A loop cysteine, set between a leucine and a glycine, is the most distinctive residue of this site on a MYM-type domain-containing protein from a Poribacteria bacterium. The binder was a nanobody of 124 residues. Every structure and outcome here came from computation, and no affinity was measured.

Target sequence: MAQWEPISDALYATQIHHCDLCGKMLVRRLWRVEYDGKSLKFCDERCEATWFDYWLPRYGKAHGFTSDED

Starting nanobody: QVQLVESGGGSVQAGGSLRLSCAASGSTIDDYIMAWFRQAPGKGREGVAVILKKISFYDAVKGRFTISQDNAKNTLYLQMNSLKPEDTAMYYCAATSDVSLFYRLWSTDFYDYWGQGTQVTVSS

Modelled complex:
């Protein structure tokens, strides 16, 4: 399940978000993806695709994720 | 161990284009995360573009810049189009071999090897 989620800009909202792939600070909105019991945040669909297609198969086990094979 | 030397900087009017080059020696750049950073007067060093293999990432340049590499020449490039005065900065080439740590791409302390920089000046 994947969806766009706005990030609050209210003065009392102080939560800082970073892309789970590239580490860029997310400001206006984030791309939320549920995977392996975790809630992931990305810059956009491109960062999500890179995470699933490149990063996860190569480095995911070392970082506590199960590989998801088709 | 890689040594990095930037070139291609200079002065250009707004709307113009420049291509920066980063010649690498000592190691093959295809094995590294390669990046361009820039530092404007009075500001911190900020990431512009990052590449590993053929996967590229961009910050703050919104489709105007393109990072690429030529493995045969062991050279990293930054094509800069539609230049604006706010692009005026010293541009640095950087590299790290820690290719699994994608979440650190935009942090200056992640990169182990740096060039001396090349100045880009964009006049209005």
């Amino acid at each position: 399940m994947a969806q766009w989620e706005p990030i609050s800009d209210a003065l009392y909202a102080t939560q800082i978000h970073h892309c789970d792939l590239c580490g860029k600070m997310l400001v206006r909105r984030l791309w939320r993806v549920e995977y392996d019991g975790k809630s992931l945040k990305f810059c956009d669909e491109r960062c999500e695709a890179t995470w699933f297609d490149y990063w996860l198969p190569r480095y995911g086990k070392a970082h506590g994720f199960t590989s998801d094979e088709d | 161990q890689v040594q990095l030397v930037e070139s291609g900087g200079g002065s250009v009017q707004a709307g113009g284009s420049l291509r920066l080059s980063c010649a690498a020696s000592g190691s093959t750049i295809d094995d590294y995360i390669m990046a361009w950073f820039r530092q404007a007067p009075g500001k911190g060093r900020e990431g512009v573009a990052v590449i590993l293999k053929k996967i590229s990432f961009y910050d703050a340049v919104k489709g105007r810049f393109t990072i690429s590499q030529d493995n045969a020449k062991n050279t990293l490039y930054l094509q800069m189009n539609s230049l604006k005065p706010e692009d005026t900065a010293m541009y640095y080439c950087a590299a790290t071999s820690d290719v699994s740590l994608f979440y650190r791409l935009w942090s200056t302390d992640f990169y182990d090897y740096w060039g001396q920089g090349t100045q880009v000046t964009v006049s209005s």

Residues are numbered sequentially along each chain, not by an antibody scheme. The target's site comprised a loop from Cys19 to Lys24, including that cysteine, Cys22, and the helical residues Arg46, Thr50, Tyr54, Trp55, Tyr59 and His63. The nanobody met it with CDR2 and CDR3. All substitutions were in the nanobody, and each design was built on the baseline, the best sequence up to that point.

## Design 1: Ser56Trp + Tyr103Arg

In CDR2, Ser56 made a backbone hydrogen bond to target Arg46. In CDR3, Tyr103 bonded backbone to backbone with target Leu21. Owing to Ser56Trp + Tyr103Arg, the predicted complex weakened greatly, and the pair was dropped.

No reliable pose emerged, so the new contacts were unknown. A bulky indole may have crowded target Arg46, but either substitution could have been responsible.

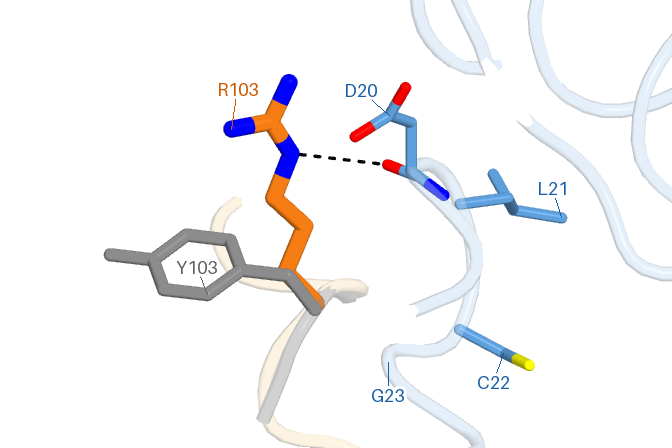
Tyr103Arg beside target Asp20, Leu21 and Cys22, with the old side chain gray, the new one orange and the target's residues blue. Dashes in these pictures mark polar contacts in a single prediction; the text follows the consensus of the predictions, so the two can differ.

## Design 2: Ile55Tyr + Phe102Tyr + Tyr103Leu

Ile55 in CDR2 rested against target Thr50 and Tyr54. Phe102 in CDR3 nestled among target Leu21, Tyr54 and Trp55, next to the backbone bond of the nanobody's Tyr103. For this variant, predicted binding deteriorated sharply, and the baseline stood.

The nanobody could not be placed with confidence. One possibility was that the hydroxyl added at 102 found no partner in its largely hydrophobic surroundings.

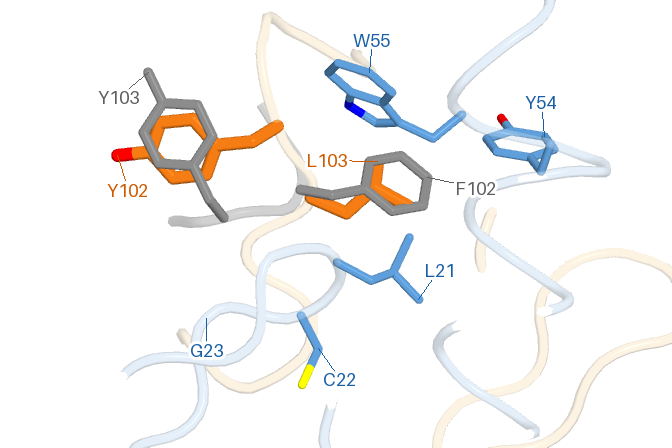
Phe102Tyr and Tyr103Leu near target Leu21, Cys22, Tyr54 and Trp55.

## Design 3: Leu52Ile + Ser56Pro

Leu52 in CDR2 only grazed target Tyr54, while Ser56 held the backbone bond to target Arg46. As a result of Leu52Ile + Ser56Pro, much predicted affinity was lost, and neither was kept.

The pose was uncertain. Proline restricts the backbone and isoleucine branches close to it, so either might have distorted CDR2.

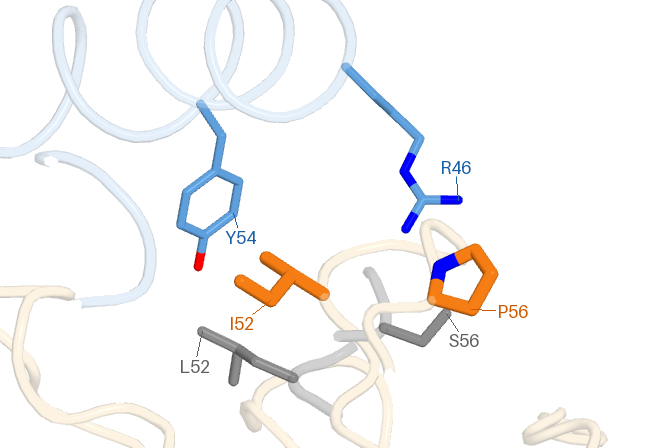
Ser56Pro and Leu52Ile with target Arg46 and Tyr54.

## Design 4: Leu52Arg + Tyr103Arg

Here arginines replaced Leu52, at the edge of target Tyr54, and Tyr103, the backbone partner of target Leu21. What followed for modelled binding was severe impairment, leaving the baseline unchanged.

No dependable pose was found. Two extra positive charges may have suited a site containing Arg46 and Lys24 poorly.

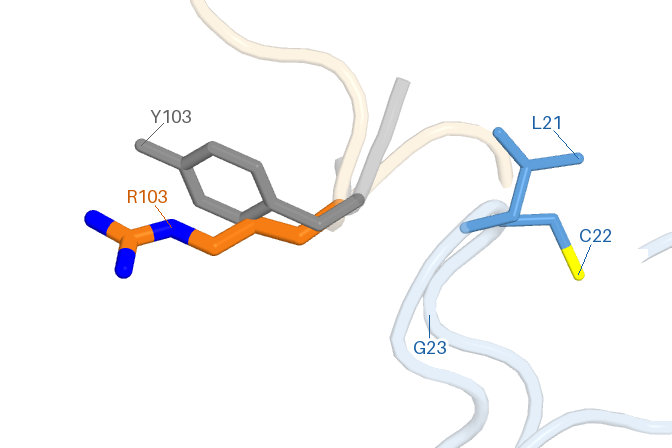
Tyr103Arg, laid onto the baseline's pose, by target Leu21, Cys22 and Gly23.

## Design 5: Leu52Arg + Phe102Leu

Leu52 had only its light contact with target Tyr54, whereas Phe102 touched target Leu21, Tyr54 and Trp55. If these substitutions were made, the prediction ran, binding would be badly compromised. They were discarded.

Again the placement was unreliable. Leucine may have filled the aromatic corner less well than a flat ring, although Leu52Arg had now appeared in two poor designs and was equally suspect.

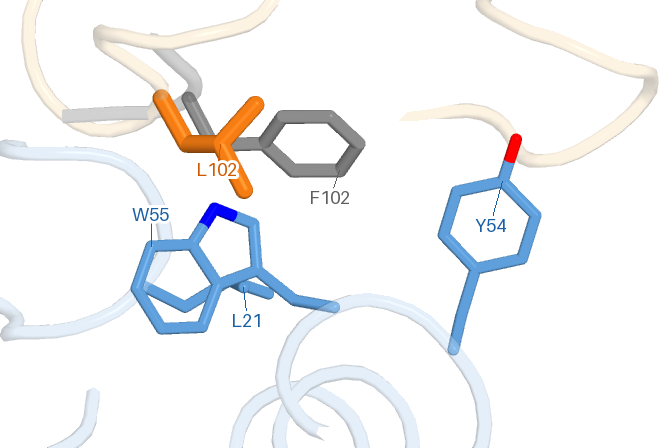
Phe102Leu, overlaid on the baseline's pose, among target Leu21, Tyr54 and Trp55.

## Design 6: Ser56Gln + Tyr103Val

Ser56 and Tyr103 both bonded through their backbones, to target Arg46 and Leu21 respectively. Owing to Ser56Gln + Tyr103Val, the modelled complex strengthened, and this became the baseline.

Val103 kept the bond to target Leu21, so that interaction did not require tyrosine. Gln56 only brushed target Arg46, and the nanobody's Asp59 loosened its contact with target Lys24. These contacts did not explain the gain, though valine's preference for an extended backbone may have helped.

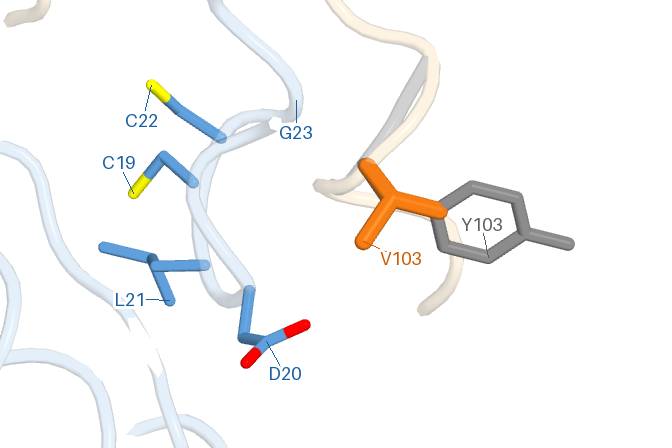
Tyr103Val alongside the target loop from Cys19 to Gly23.

## Design 7: Arg104Tyr + Leu105Gly

In CDR3, Arg104 skimmed target Cys22 and Leu105 packed against it. For the Arg104Tyr + Leu105Gly variant, expected binding fell steeply, so design 6 remained the baseline.

There was no trustworthy pose. Glycine removed a hydrophobic side chain and added flexibility, either of which could have loosened the hold on the cysteine.

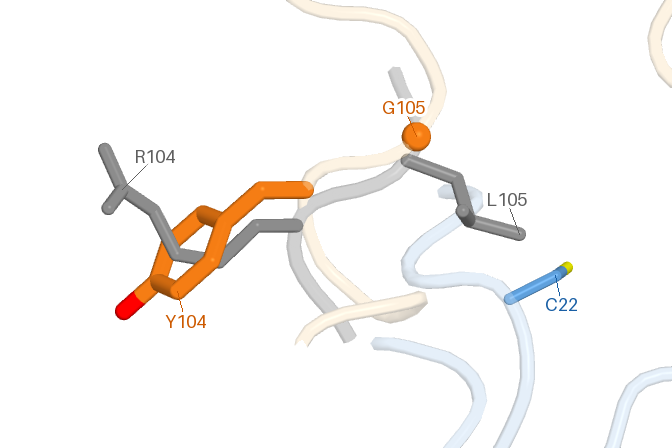
Leu105Gly and Arg104Tyr next to target Cys22.

## Design 8: Gln56Leu + Val103His + Leu105Tyr

Gln56 lay lightly against target Arg46, Val103 bonded to the backbone of target Leu21, and Leu105 covered target Cys22. As a result of the three substitutions, predicted affinity dropped a long way, and none was carried forward.

With no firm pose, the cause stayed open. Tyrosine may have been too large for the space beside the cysteine.

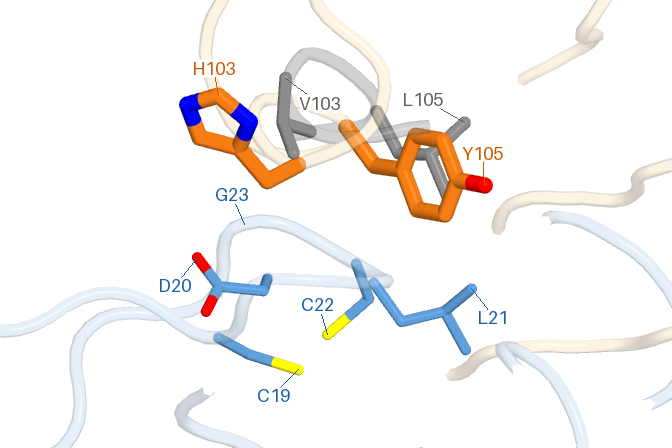
Val103His and Leu105Tyr along the target loop around Leu21 and Cys22.

## Design 9: Gln56Ser + Phe57Ile

Gln56, at the fringe of target Arg46, reverted to serine, and isoleucine replaced Phe57, which lay on target Leu21 and Cys22. The predicted consequence was a large impairment, and the baseline was retained.

The model gave no convincing pose. Serine had been compatible with one in the starting nanobody, so losing the ring at 57 was the likelier cause, though it was not tested alone.

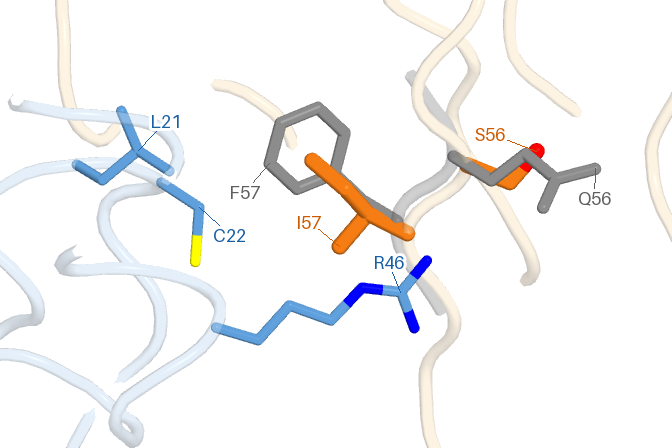
Phe57Ile and Gln56Ser, superposed on the baseline's pose, with target Leu21, Cys22 and Arg46.

## Design 10: Asp59Asn + Leu101Asn

Asp59 in CDR2 made marginal contact with target Lys24, as did Leu101 in CDR3 with target His63. If both were changed to asparagine, binding was predicted to improve, and this design became the baseline.

Asn59 packed against target Lys24, while Asn101 had no lasting contact with the target. Closer packing at 59 or the removal of a little-used hydrophobic side chain at 101 might have helped, but the contacts did not settle the matter.

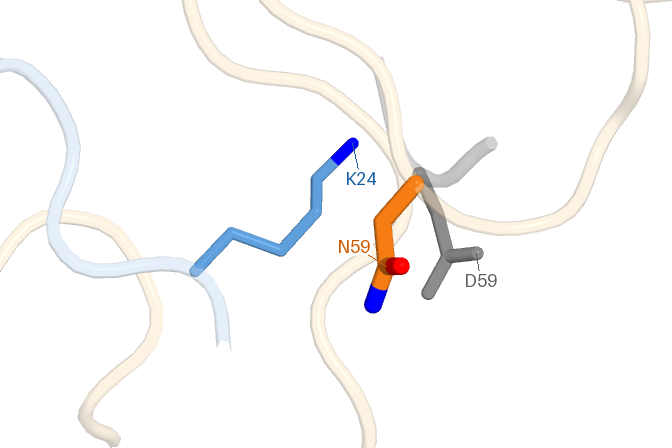
Asp59Asn beside target Lys24.

## Design 11: Leu52His + Gln56Asp + Asn59Gln

In this baseline, Leu52 grazed target Tyr54, Gln56 made a backbone hydrogen bond to target Arg46, and Asn59 leaned on target Lys24. Owing to the three substitutions, the predicted complex strengthened, and all passed into the new baseline.

Asp56 kept the backbone bond and added a salt bridge to target Arg46. His52 lightly touched target Tyr54 and Tyr59, and Gln59 only skimmed target Lys24. Elsewhere, Ser100 gained a hydrogen bond to target His63, and Val103 settled against target Asp20. Charge pairing was the most plausible source of the gain, although no design isolated it.

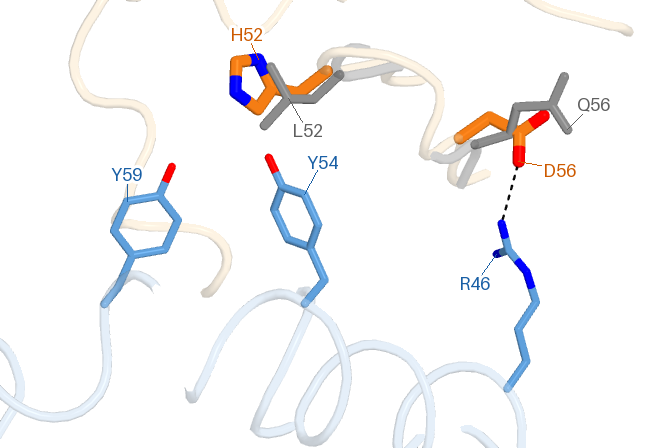
Gln56Asp and Leu52His with target Arg46, Tyr54 and Tyr59.

## Design 12: Tyr58Lys + Ser100Asp

Tyr58 in CDR2 made a backbone hydrogen bond to target Lys24. Ser100 in CDR3 bonded through its backbone to target Trp55, packed against target Tyr59 and His63, and hydrogen-bonded to that histidine. For this variant, modelled binding deteriorated greatly, and design 11 remained the baseline.

No secure pose resulted. Aspartate may have been costly to bury among the target's rings, and the new lysine may have been repelled by target Lys24.

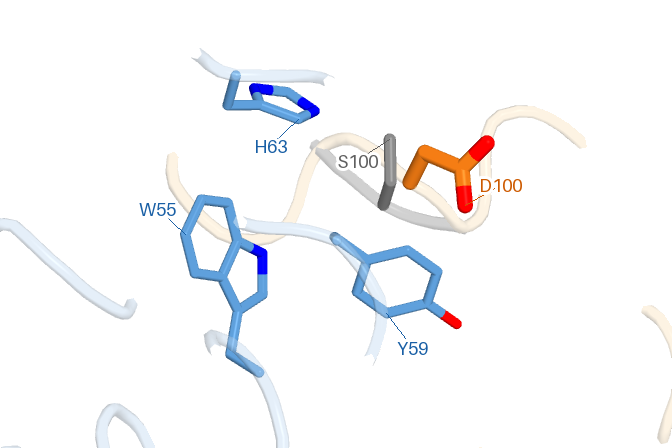
Ser100Asp, laid onto the baseline's pose, among target Trp55, Tyr59 and His63.

## Design 13: Val99Ala + Leu105Phe

In CDR3, Val99 just reached target Tyr59, and Leu105 sat on target Cys22. As a result of Val99Ala + Leu105Phe, predicted affinity was sharply reduced, and the pair was set aside.

The pose was again doubtful. Glycine, tyrosine and phenylalanine at 105 had all accompanied large losses, suggesting that leucine's size and shape suited the spot, though each came with other substitutions.

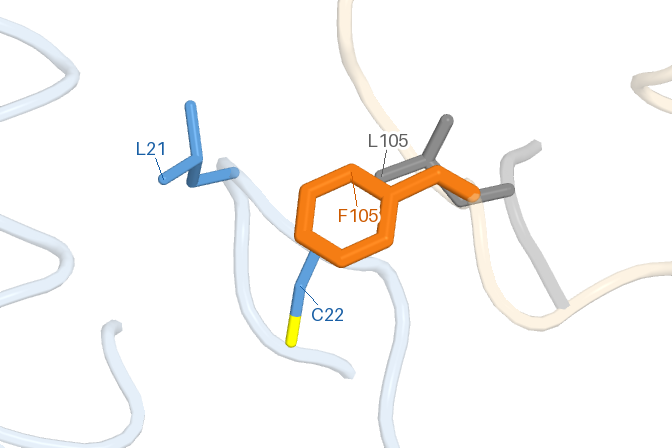
Leu105Phe near target Leu21 and Cys22.

## Design 14: Ser100Trp + Trp106Asn

Ser100 was tucked among target Trp55, Tyr59 and His63. Trp106 in CDR3 packed against target Cys22 and Lys24 and hydrogen-bonded to the cysteine's backbone. With these two replaced, what followed for computed binding was heavy impairment, and the baseline held.

No credible pose was obtained. Tryptophan probably overfilled the serine's niche, while asparagine could hardly have matched the broad surface of an indole.

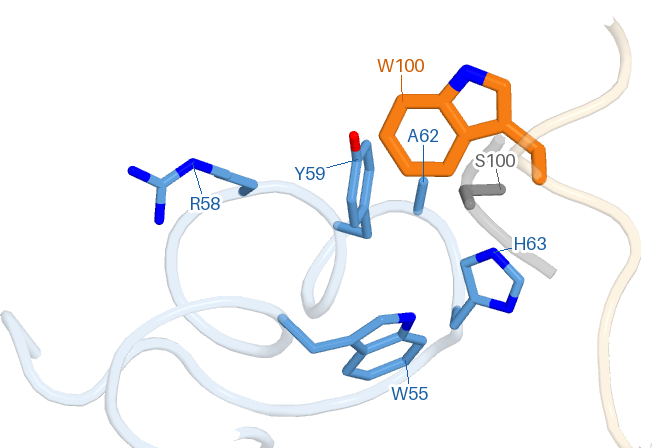
Ser100Trp, overlaid on the baseline's pose, near target Trp55, Arg58, Tyr59 and His63.

## Design 15: Phe102Leu + Leu105Tyr

Phe102 spanned target Leu21, Tyr54 and Trp55, and Leu105 rested on target Cys22. If this pair were introduced, binding was expected to be seriously compromised, so it was not adopted.

The placement was uncertain, as in the earlier designs containing either substitution. Moving a ring from 102 to 105 may have left a gap at one position and crowding at the other.

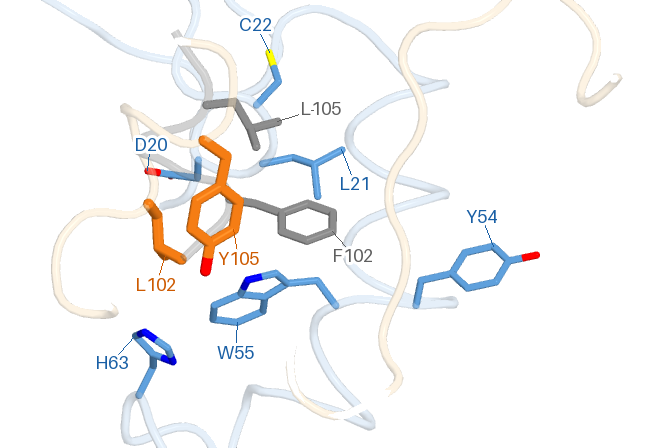
Phe102Leu and Leu105Tyr with target Leu21, Cys22, Tyr54 and Trp55.

## Design 16: Ile55Leu + Gln59Asp

Ile55 packed against target Thr50 and Tyr54, and Gln59 lay at the margin of target Lys24. With Ile55Leu + Gln59Asp, the predicted complex stayed about as strong as before, and the baseline was kept.

Leu55 preserved both contacts, and Asp59 packed against target Lys24. The similar aliphatic side chains seemed interchangeable at 55, and closer contact at 59 brought no evident benefit.

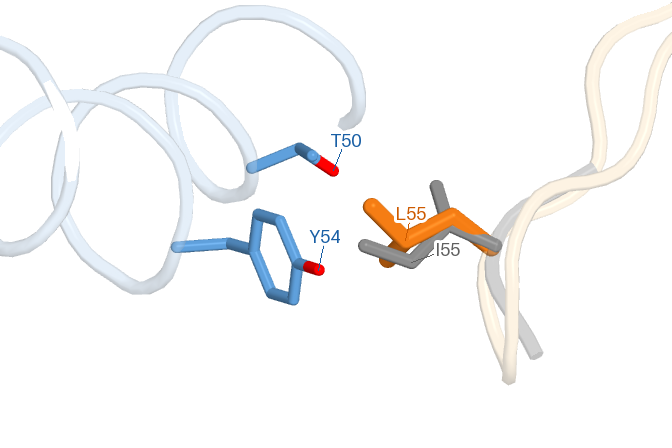
Ile55Leu against target Thr50 and Tyr54.

## What the predictions favored

Design 11 was the best overall, differing from the start by Leu52His + Ser56Asp + Asp59Gln + Leu101Asn + Tyr103Val. Its predicted binding was far better than the starting nanobody's, although the modelled interface was only moderately confident.

Final nanobody: QVQLVESGGGSVQAGGSLRLSCAASGSTIDDYIMAWFRQAPGKGREGVAVIHKKIDFYQAVKGRFTISQDNAKNTLYLQMNSLKPEDTAMYYCAATSDVSNFVRLWSTDFYDYWGQGTQVTVSS

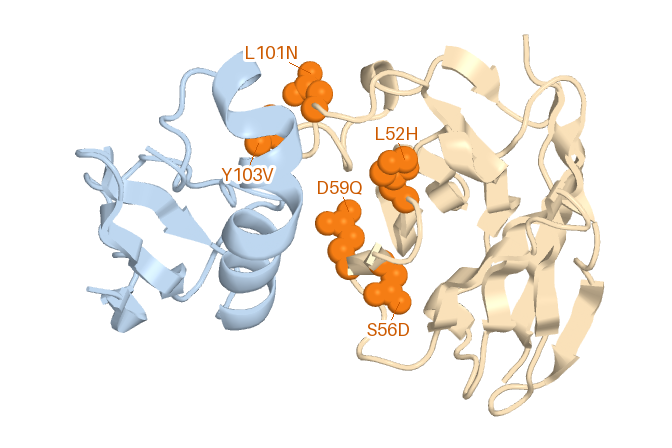
The whole final complex, with the target pale blue, the nanobody pale orange and the side chains that differ from the start as orange spheres.

On the target's loop, the predictions favored hydrophobic cover of Leu21 and Cys22, supplied by the nanobody's Phe57, Leu105 and Trp106, with Phe102 bridging to target Tyr54 and Trp55. Backbone bonds from Tyr58 to target Lys24 and from position 103 to target Leu21 accompanied this packing, and compact valine served well at 103.

On the helical side, they favored aspartate at nanobody position 56 opposite target Arg46, isoleucine or leucine at 55 against target Thr50 and Tyr54, and a small polar serine at 100 beside target Trp55, Tyr59 and His63. At the nanobody's periphery, 52 accepted histidine, 101 accepted asparagine, and 59 took several polar side chains.

Because substitutions always came in groups, the warnings are tentative. The predictions disfavored nanobodies with arginine at 52 or 103, proline or a large hydrophobic residue at 56, bulk or charge at 100, glycine or an aromatic ring at 105, or any of the replacements tried for Phe57, Tyr58, Phe102 and Trp106.